Biochemist: The target is an ATPase from Actinomycetes.

Target sequence: MRRPPIVWRHLVNLAELITGVTRTVTTQGSHHTVQLEHVYEASPVEIWDAITQPQRLEKWFEPTEGELIEGGRYQLTESGTEGTIQRCDRPRSVNITWEYEGDESAVQVTLQPLEGGTHLTIRHTMEENDHWRTYGPAATGIGWESSLMSLALHLNAASSDILQDLCDFAGSTEGHTYTDDAADAWKTAYVQSGADEDQAQQQAIKTAAFYKGTE

Starting minibinder: MKTRREEFKELKERLKELVKKLEEEGSDDPEAKKKLKKAKTILDFIKYGGPFLVFVVLLRFFN

The two are predicted to dock like this:
Amino acid sequence: MRRPPIVWRHLVNLAELITGVTRTVTTQGSHHTVQLEHVYEASPVEIWDAITQPQRLEKWFEPTEGELIEGGRYQLTESGTEGTIQRCDRPRSVNITWEYEGDESAVQVTLQPLEGGTHLTIRHTMEENDHWRTYGPAATGIGWESSLMSLALHLNAASSDILQDLCDFAGSTEGHTYTDDAADAWKTAYVQSGADEDQAQQQAIKTAAFYKGTE
Amino acid sequence: MKTRREEFKELKERLKELVKKLEEEGSDDPEAKKKLKKAKTILDFIKYGGPFLVFVVLLRFFN
Repeated sequence: MRRPPIVWRHLVNLAELITGVTRTVTTQGSHHTVQLEHVYEASPVEIWDAITQPQRLEKWFEPTEGELIEGGRYQLTESGTEGTIQRCDRPRSVNITWEYEGDESAVQVTLQPLEGGTHLTIRHTMEENDHWRTYGPAATGIGWESSLMSLALHLNAASSDILQDLCDFAGSTEGHTYTDDAADAWKTAYVQSGADEDQAQQQAIKTAAFYKGTE
Repeated sequence: MKTRREEFKELKERLKELVKKLEEEGSDDPEAKKKLKKAKTILDFIKYGGPFLVFVVLLRFFN
């Protein structure tokens, strides 16, 4: 059964913007990759501009400074994250380092053209540490999912205050239900990659509690 | 007029100062240790790309 397009103007449950998101976890040695995939109706060039131009990023993601070209350095001025743009193949692929307080991970975004849209993939690869052992992949995954929701709102001009709408959603009953469901889905993806189910379950519960503000 | 982004920035800096203070005090008080651990955990979540959801957590941490 085919679902109609989402009506942008009065969406109460922002998770509906990313209903089809695909979640994958892979592990190679001590490195874990959190992968998200989602299809946007915007073209690859439109999405590329939204994810690489500072005047766009400040509207849906973070105020960003630096030289946003291959070999350049960038800074996300709210979080304090910074990094190097390692590869940039406009409008298809960008690889960056993700550096915060001396820790480094890697992020790749790819855009594959579809008829009428774009298949976006985010891959975030990080070294296992105490945070990962406590919270698992949902910690990173749910964070990126909120960015995917934010990008959808931005691309469709569907919100006059994206941060406020995301904050309201996060605190709502619908937001808490989404958080529990997303954490469980990340647990399932992690178990499918070979993780212990009981440990993955405990990690998902802790992450959901953290994002809901209950612990 | 203070925006949500300005508020997030202020709360984040306030959290960093709290972590610094608690680490310098080095208290063995279980409640101080719990607060330090939670504050550090919030900062770790900022690192992994969740600033919008972390803002809600920050509001609750200081309330």

Structural biologist: The structures and binding changes here all come from computer predictions, not measurements.

Biochemist: What does Lys47Arg do in the binder's second helix?

Structural biologist: Predicted affinity holds steady. Arginine keeps the salt bridge to the target's Asp103 and the contact with Tyr100, though a backbone hydrogen bond to Trp98 goes. Either long, positive side chain seems to serve, and the starting design remains our template.

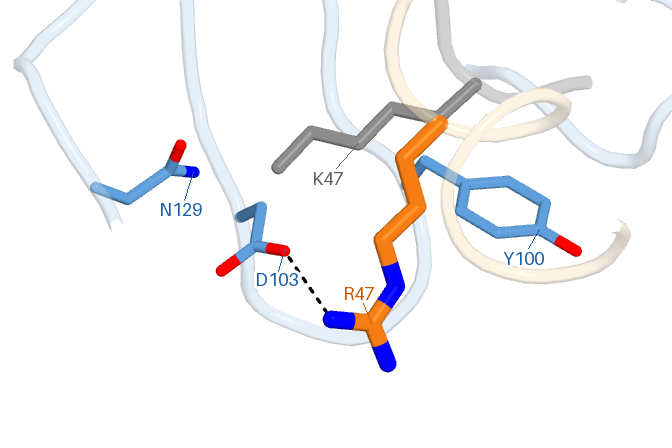
Lys47Arg near target Tyr100 and Asp103, with the old side chain gray, the new one orange and target residues blue. Dashes in these pictures mark polar contacts in a single prediction; only those that persist from model to model count as bonds in the text.

Biochemist: And Arg60Leu, in the third helix?

Structural biologist: Predicted binding is essentially unchanged. Arginine hydrogen-bonds to the backbone of target Lys212 and rests against Gly213, while leucine only grazes them. Those contacts may be worth little, or small gains elsewhere may offset their loss.

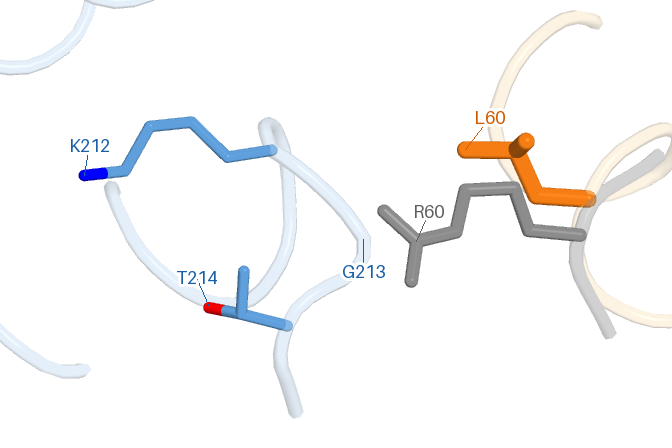
Arg60Leu beside target Lys212, Gly213 and Thr214.

Biochemist: How does Pro51His fare in that same helix?

Structural biologist: It makes a comparable predicted binder. Proline just brushes target Glu62, whereas histidine leans against Phe61. Meanwhile, binder Asp44 loses contact with target His131, so the changes may cancel.

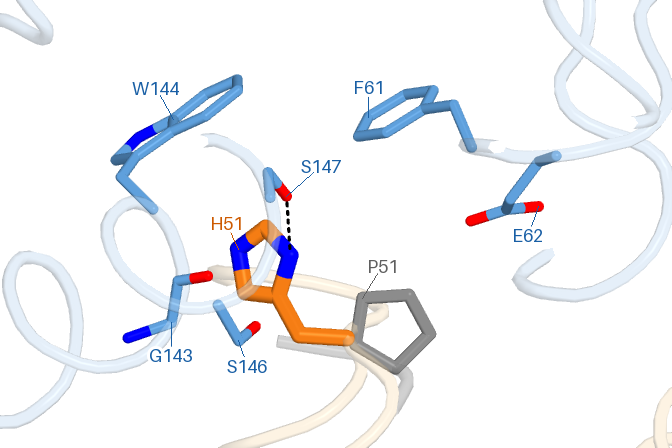
Pro51His with target Phe61, Glu62 and Trp144.

Biochemist: What about Phe45Ala, in the second helix?

Structural biologist: That is predicted to weaken binding. Phenylalanine nestles among the target's His131, Tyr135, Ala139, Phe210 and Tyr211, and alanine reaches only Phe210. A methyl group presumably leaves this largely aromatic pocket underfilled. The template keeps phenylalanine.

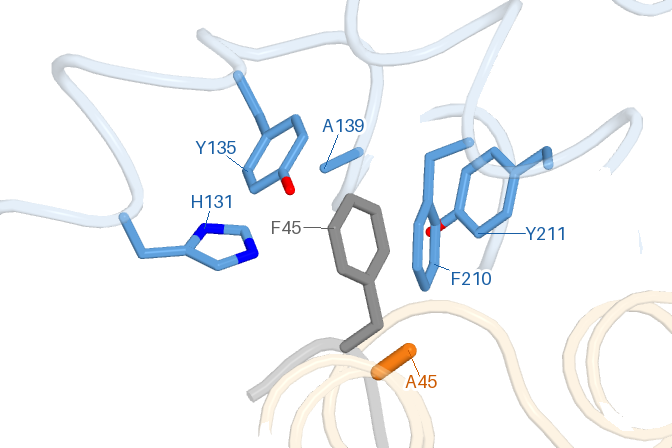
Phe45Ala among target His131, Tyr135, Ala139, Phe210 and Tyr211.

Biochemist: What happens with Leu43Ile, nearby?

Structural biologist: Predicted affinity stays level. Both isomers merely skim target Tyr100, so moving the side chain's branch point probably makes little difference to the interface.

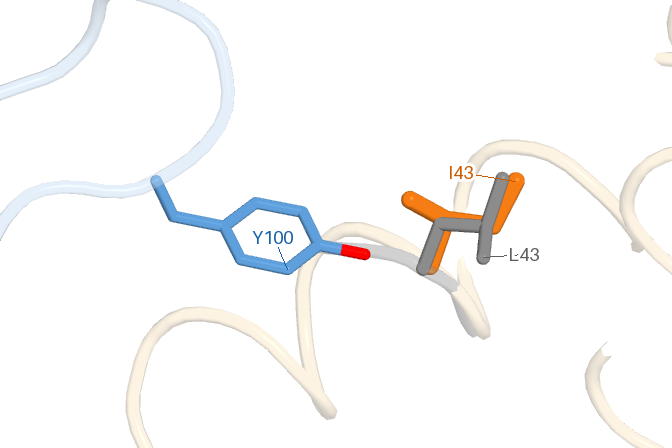
Leu43Ile next to target Tyr100.

Biochemist: And Gly49Ser, in the loop between the second and third helices?

Structural biologist: The predicted complex is about as stable as before. Glycine sits loosely near target Trp98, Gly143 and Ser147, while serine adds a hydrogen bond to Tyr211. Such a bond may only repay the cost of stripping water from its partners.

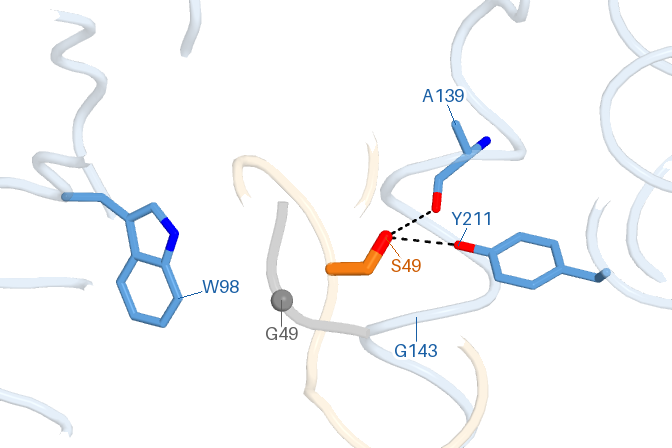
Gly49Ser with target Trp98, Gly143 and Tyr211.

Biochemist: What does Phe52Pro do in the third helix?

Structural biologist: It leaves predicted binding much the same. Phenylalanine lies against target Ser150, Leu163 and Leu166, while proline makes only glancing contacts. Binder Tyr48 gains hydrogen bonds to target Asp103 and Thr140, which might compensate.

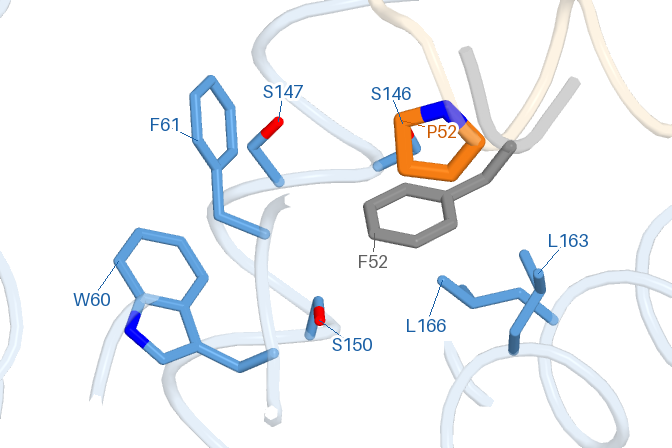
Phe52Pro near target Ser150, Leu163 and Leu166.

Biochemist: How does the Phe45Ile round turn out?

Structural biologist: It is predicted to destabilize the complex severely. The model cannot place this binder reliably, so there are no new contacts to interpret. Perhaps branched isoleucine cannot mimic a flat ring between target Tyr135, Phe210 and Tyr211, but why it fares worse than alanine is unclear. Phenylalanine stays.

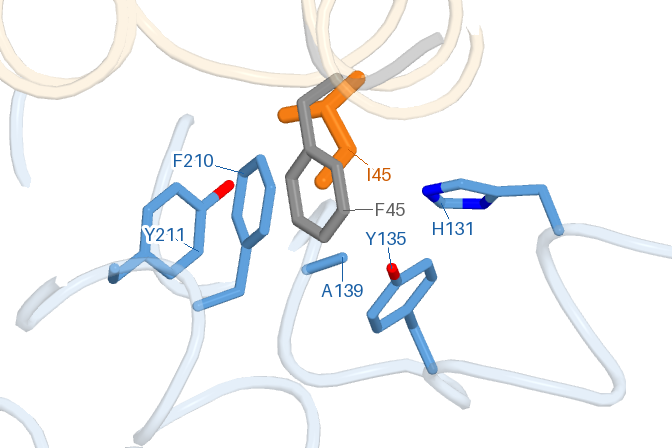
Phe45Ile with target His131, Tyr135, Phe210 and Tyr211.

Biochemist: And its neighbor, with Asp44Ser?

Structural biologist: There is no real shift in predicted affinity. Aspartate rests against target His131, and serine hydrogen-bonds to it instead. Binder Lys47 loses its salt bridge to target Asp103 but gains contact with Trp98, so this looks like an even trade.

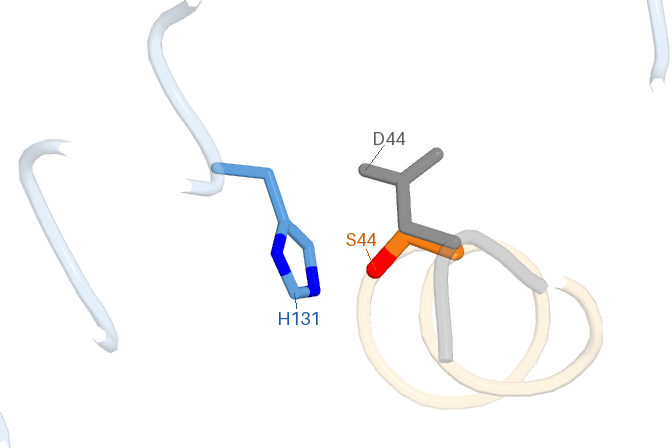
Asp44Ser beside target His131.

Biochemist: What comes of Phe52Tyr?

Structural biologist: Predicted binding is on a par with the template's. Tyrosine keeps the contacts with target Ser150, Leu163 and Leu166, and also reaches Trp60 and Phe61, hydrogen-bonding to their backbone. With proline tolerated too, this position seems undemanding. No substitution has been carried forward so far.

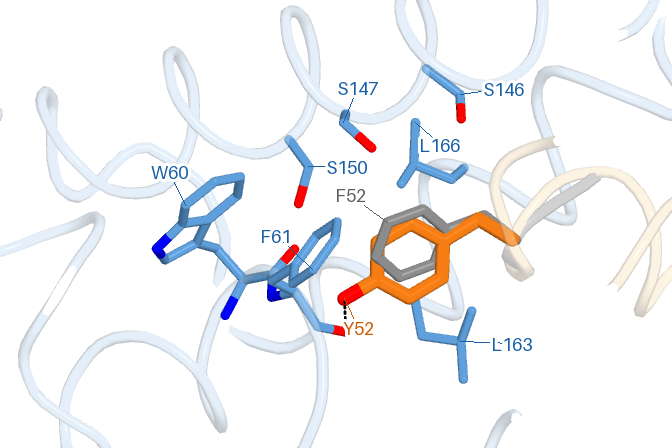
Phe52Tyr among target Trp60, Phe61, Ser150, Leu163 and Leu166.

Biochemist: What about Tyr48Asp, in the loop after the second helix?

Structural biologist: It is predicted to strengthen binding greatly. Tyrosine rests against target His131 and Thr140, whereas aspartate hydrogen-bonds to both and fits against Ala139. A short carboxylate probably suits these polar partners better than a bulky ring. Nearby, binder Leu43 gains a backbone hydrogen bond to target Tyr100, and binder Lys47 meets target His131. This becomes the template.

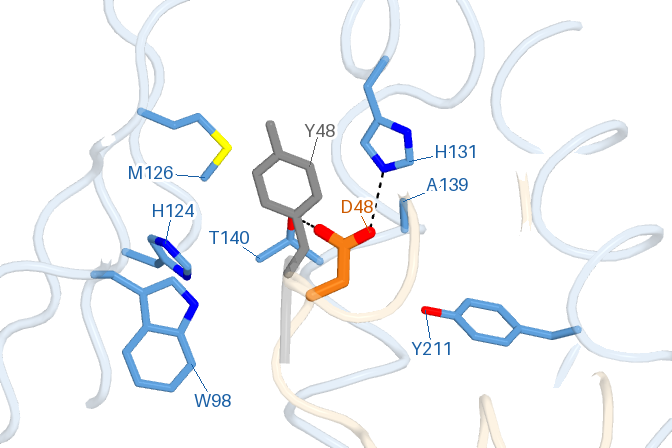
Tyr48Asp with target His131, Ala139 and Thr140.

Biochemist: On that template, what does Leu53Lys do in the third helix?

Structural biologist: Predicted affinity hardly moves. Leucine touches target Ile142, Ser146 and Tyr211, and lysine retains the latter two. Its long hydrocarbon stem can plausibly stand in for leucine. The template keeps Leu53.

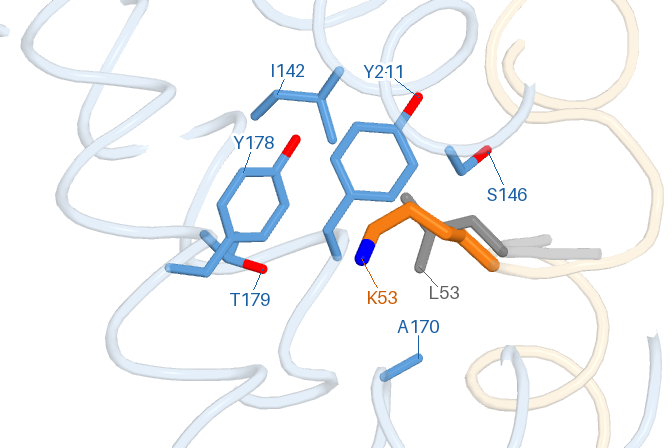
Leu53Lys near target Ile142, Ser146 and Tyr211.

Biochemist: And Phe45Glu?

Structural biologist: That gives a much poorer predicted binder. Glutamate hydrogen-bonds to target His131 and Tyr211 and still touches Phe210, but loses Tyr135 and Ala139. Binder Asp44 also ends up near the like charge of target Asp103. Burying a carboxylate is probably costly, and all three replacements suggest the pocket prefers an aromatic ring. We keep Phe45.

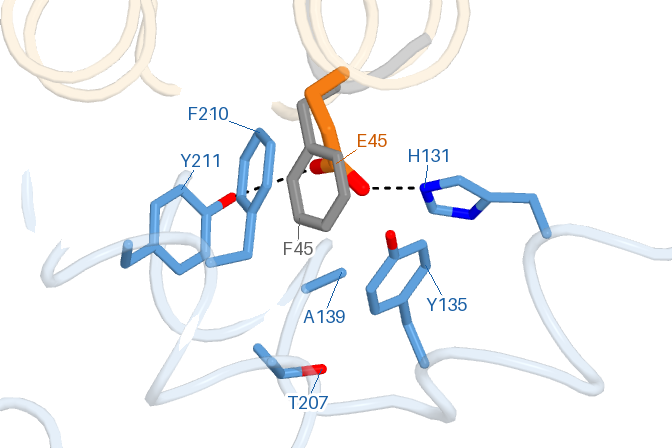
Phe45Glu among target His131, Tyr135, Ala139, Phe210 and Tyr211.

Biochemist: What is the effect of Asp48Gly?

Structural biologist: Predicted affinity falls. Glycine has no side chain to hydrogen-bond with target His131 and Thr140, and only skirts Thr140, Gly143 and Trp144. This suggests that aspartate contributes through its own interactions, beyond simply removing tyrosine's bulk. Asp48 stays.

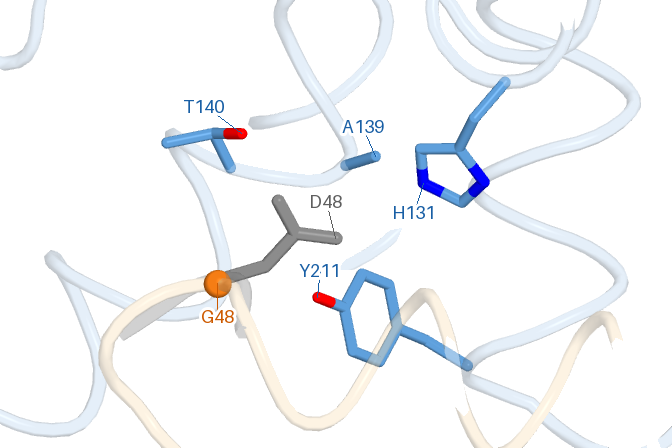
Asp48Gly beside target His131, Ala139 and Thr140.

Biochemist: How about Arg5His, in the first helix?

Structural biologist: It is predicted to stabilize the complex. Histidine keeps arginine's hydrogen bond to the backbone of target Glu58 and its contacts with Pro63 and Glu78. It loses the bond to Phe61's backbone, and the salt bridge to Glu78 becomes a hydrogen bond. Those changes alone don't explain the gain, but binder Arg4 forms a new salt bridge with target Asp161, which may help. This becomes the template.

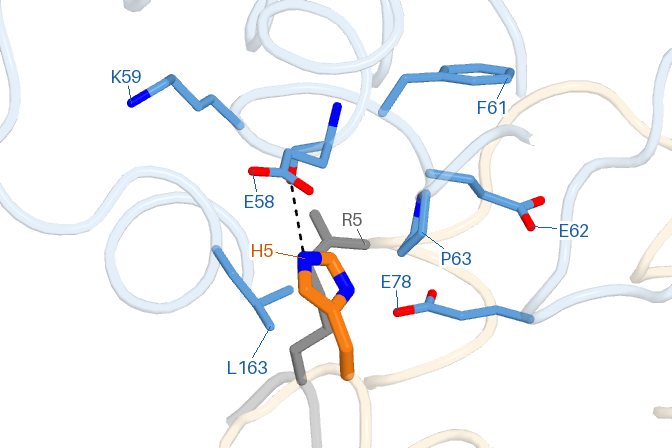
Arg5His with target Glu58, Phe61, Pro63 and Glu78.

Biochemist: Which design is best overall?

Structural biologist: The one carrying Tyr48Asp and Arg5His. It is a far better predicted binder than the starting design, and its interface is modelled with confidence.

Final sequence: MKTRHEEFKELKERLKELVKKLEEEGSDDPEAKKKLKKAKTILDFIKDGGPFLVFVVLLRFFN

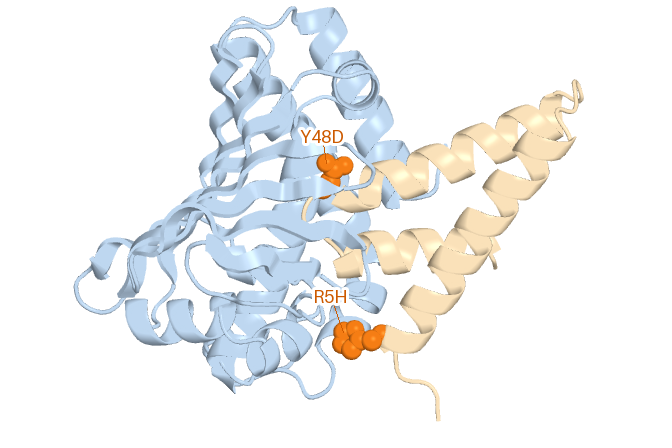
The final complex, with the target pale blue, the binder pale orange and the side chains that differ from the start as orange spheres.

Biochemist: So what does this target want from a binder?

Structural biologist: The predictions favor two anchors: phenylalanine at binder position 45, in the pocket lined by target Tyr135, Phe210 and Tyr211, and aspartate at 48, hydrogen-bonding to target His131 and Thr140. They also prefer histidine to arginine at binder position 5, beside target Glu58 and Glu78, for less certain reasons.

Binder positions 43, 44, 47, 49, 51, 52, 53 and 60 tolerate the substitutions tried, and an extra hydrogen bond there brings no clear predicted gain. The predictions argue against small, branched or acidic replacements for Phe45, and against giving up Asp48 for either a bulky tyrosine or a bare glycine.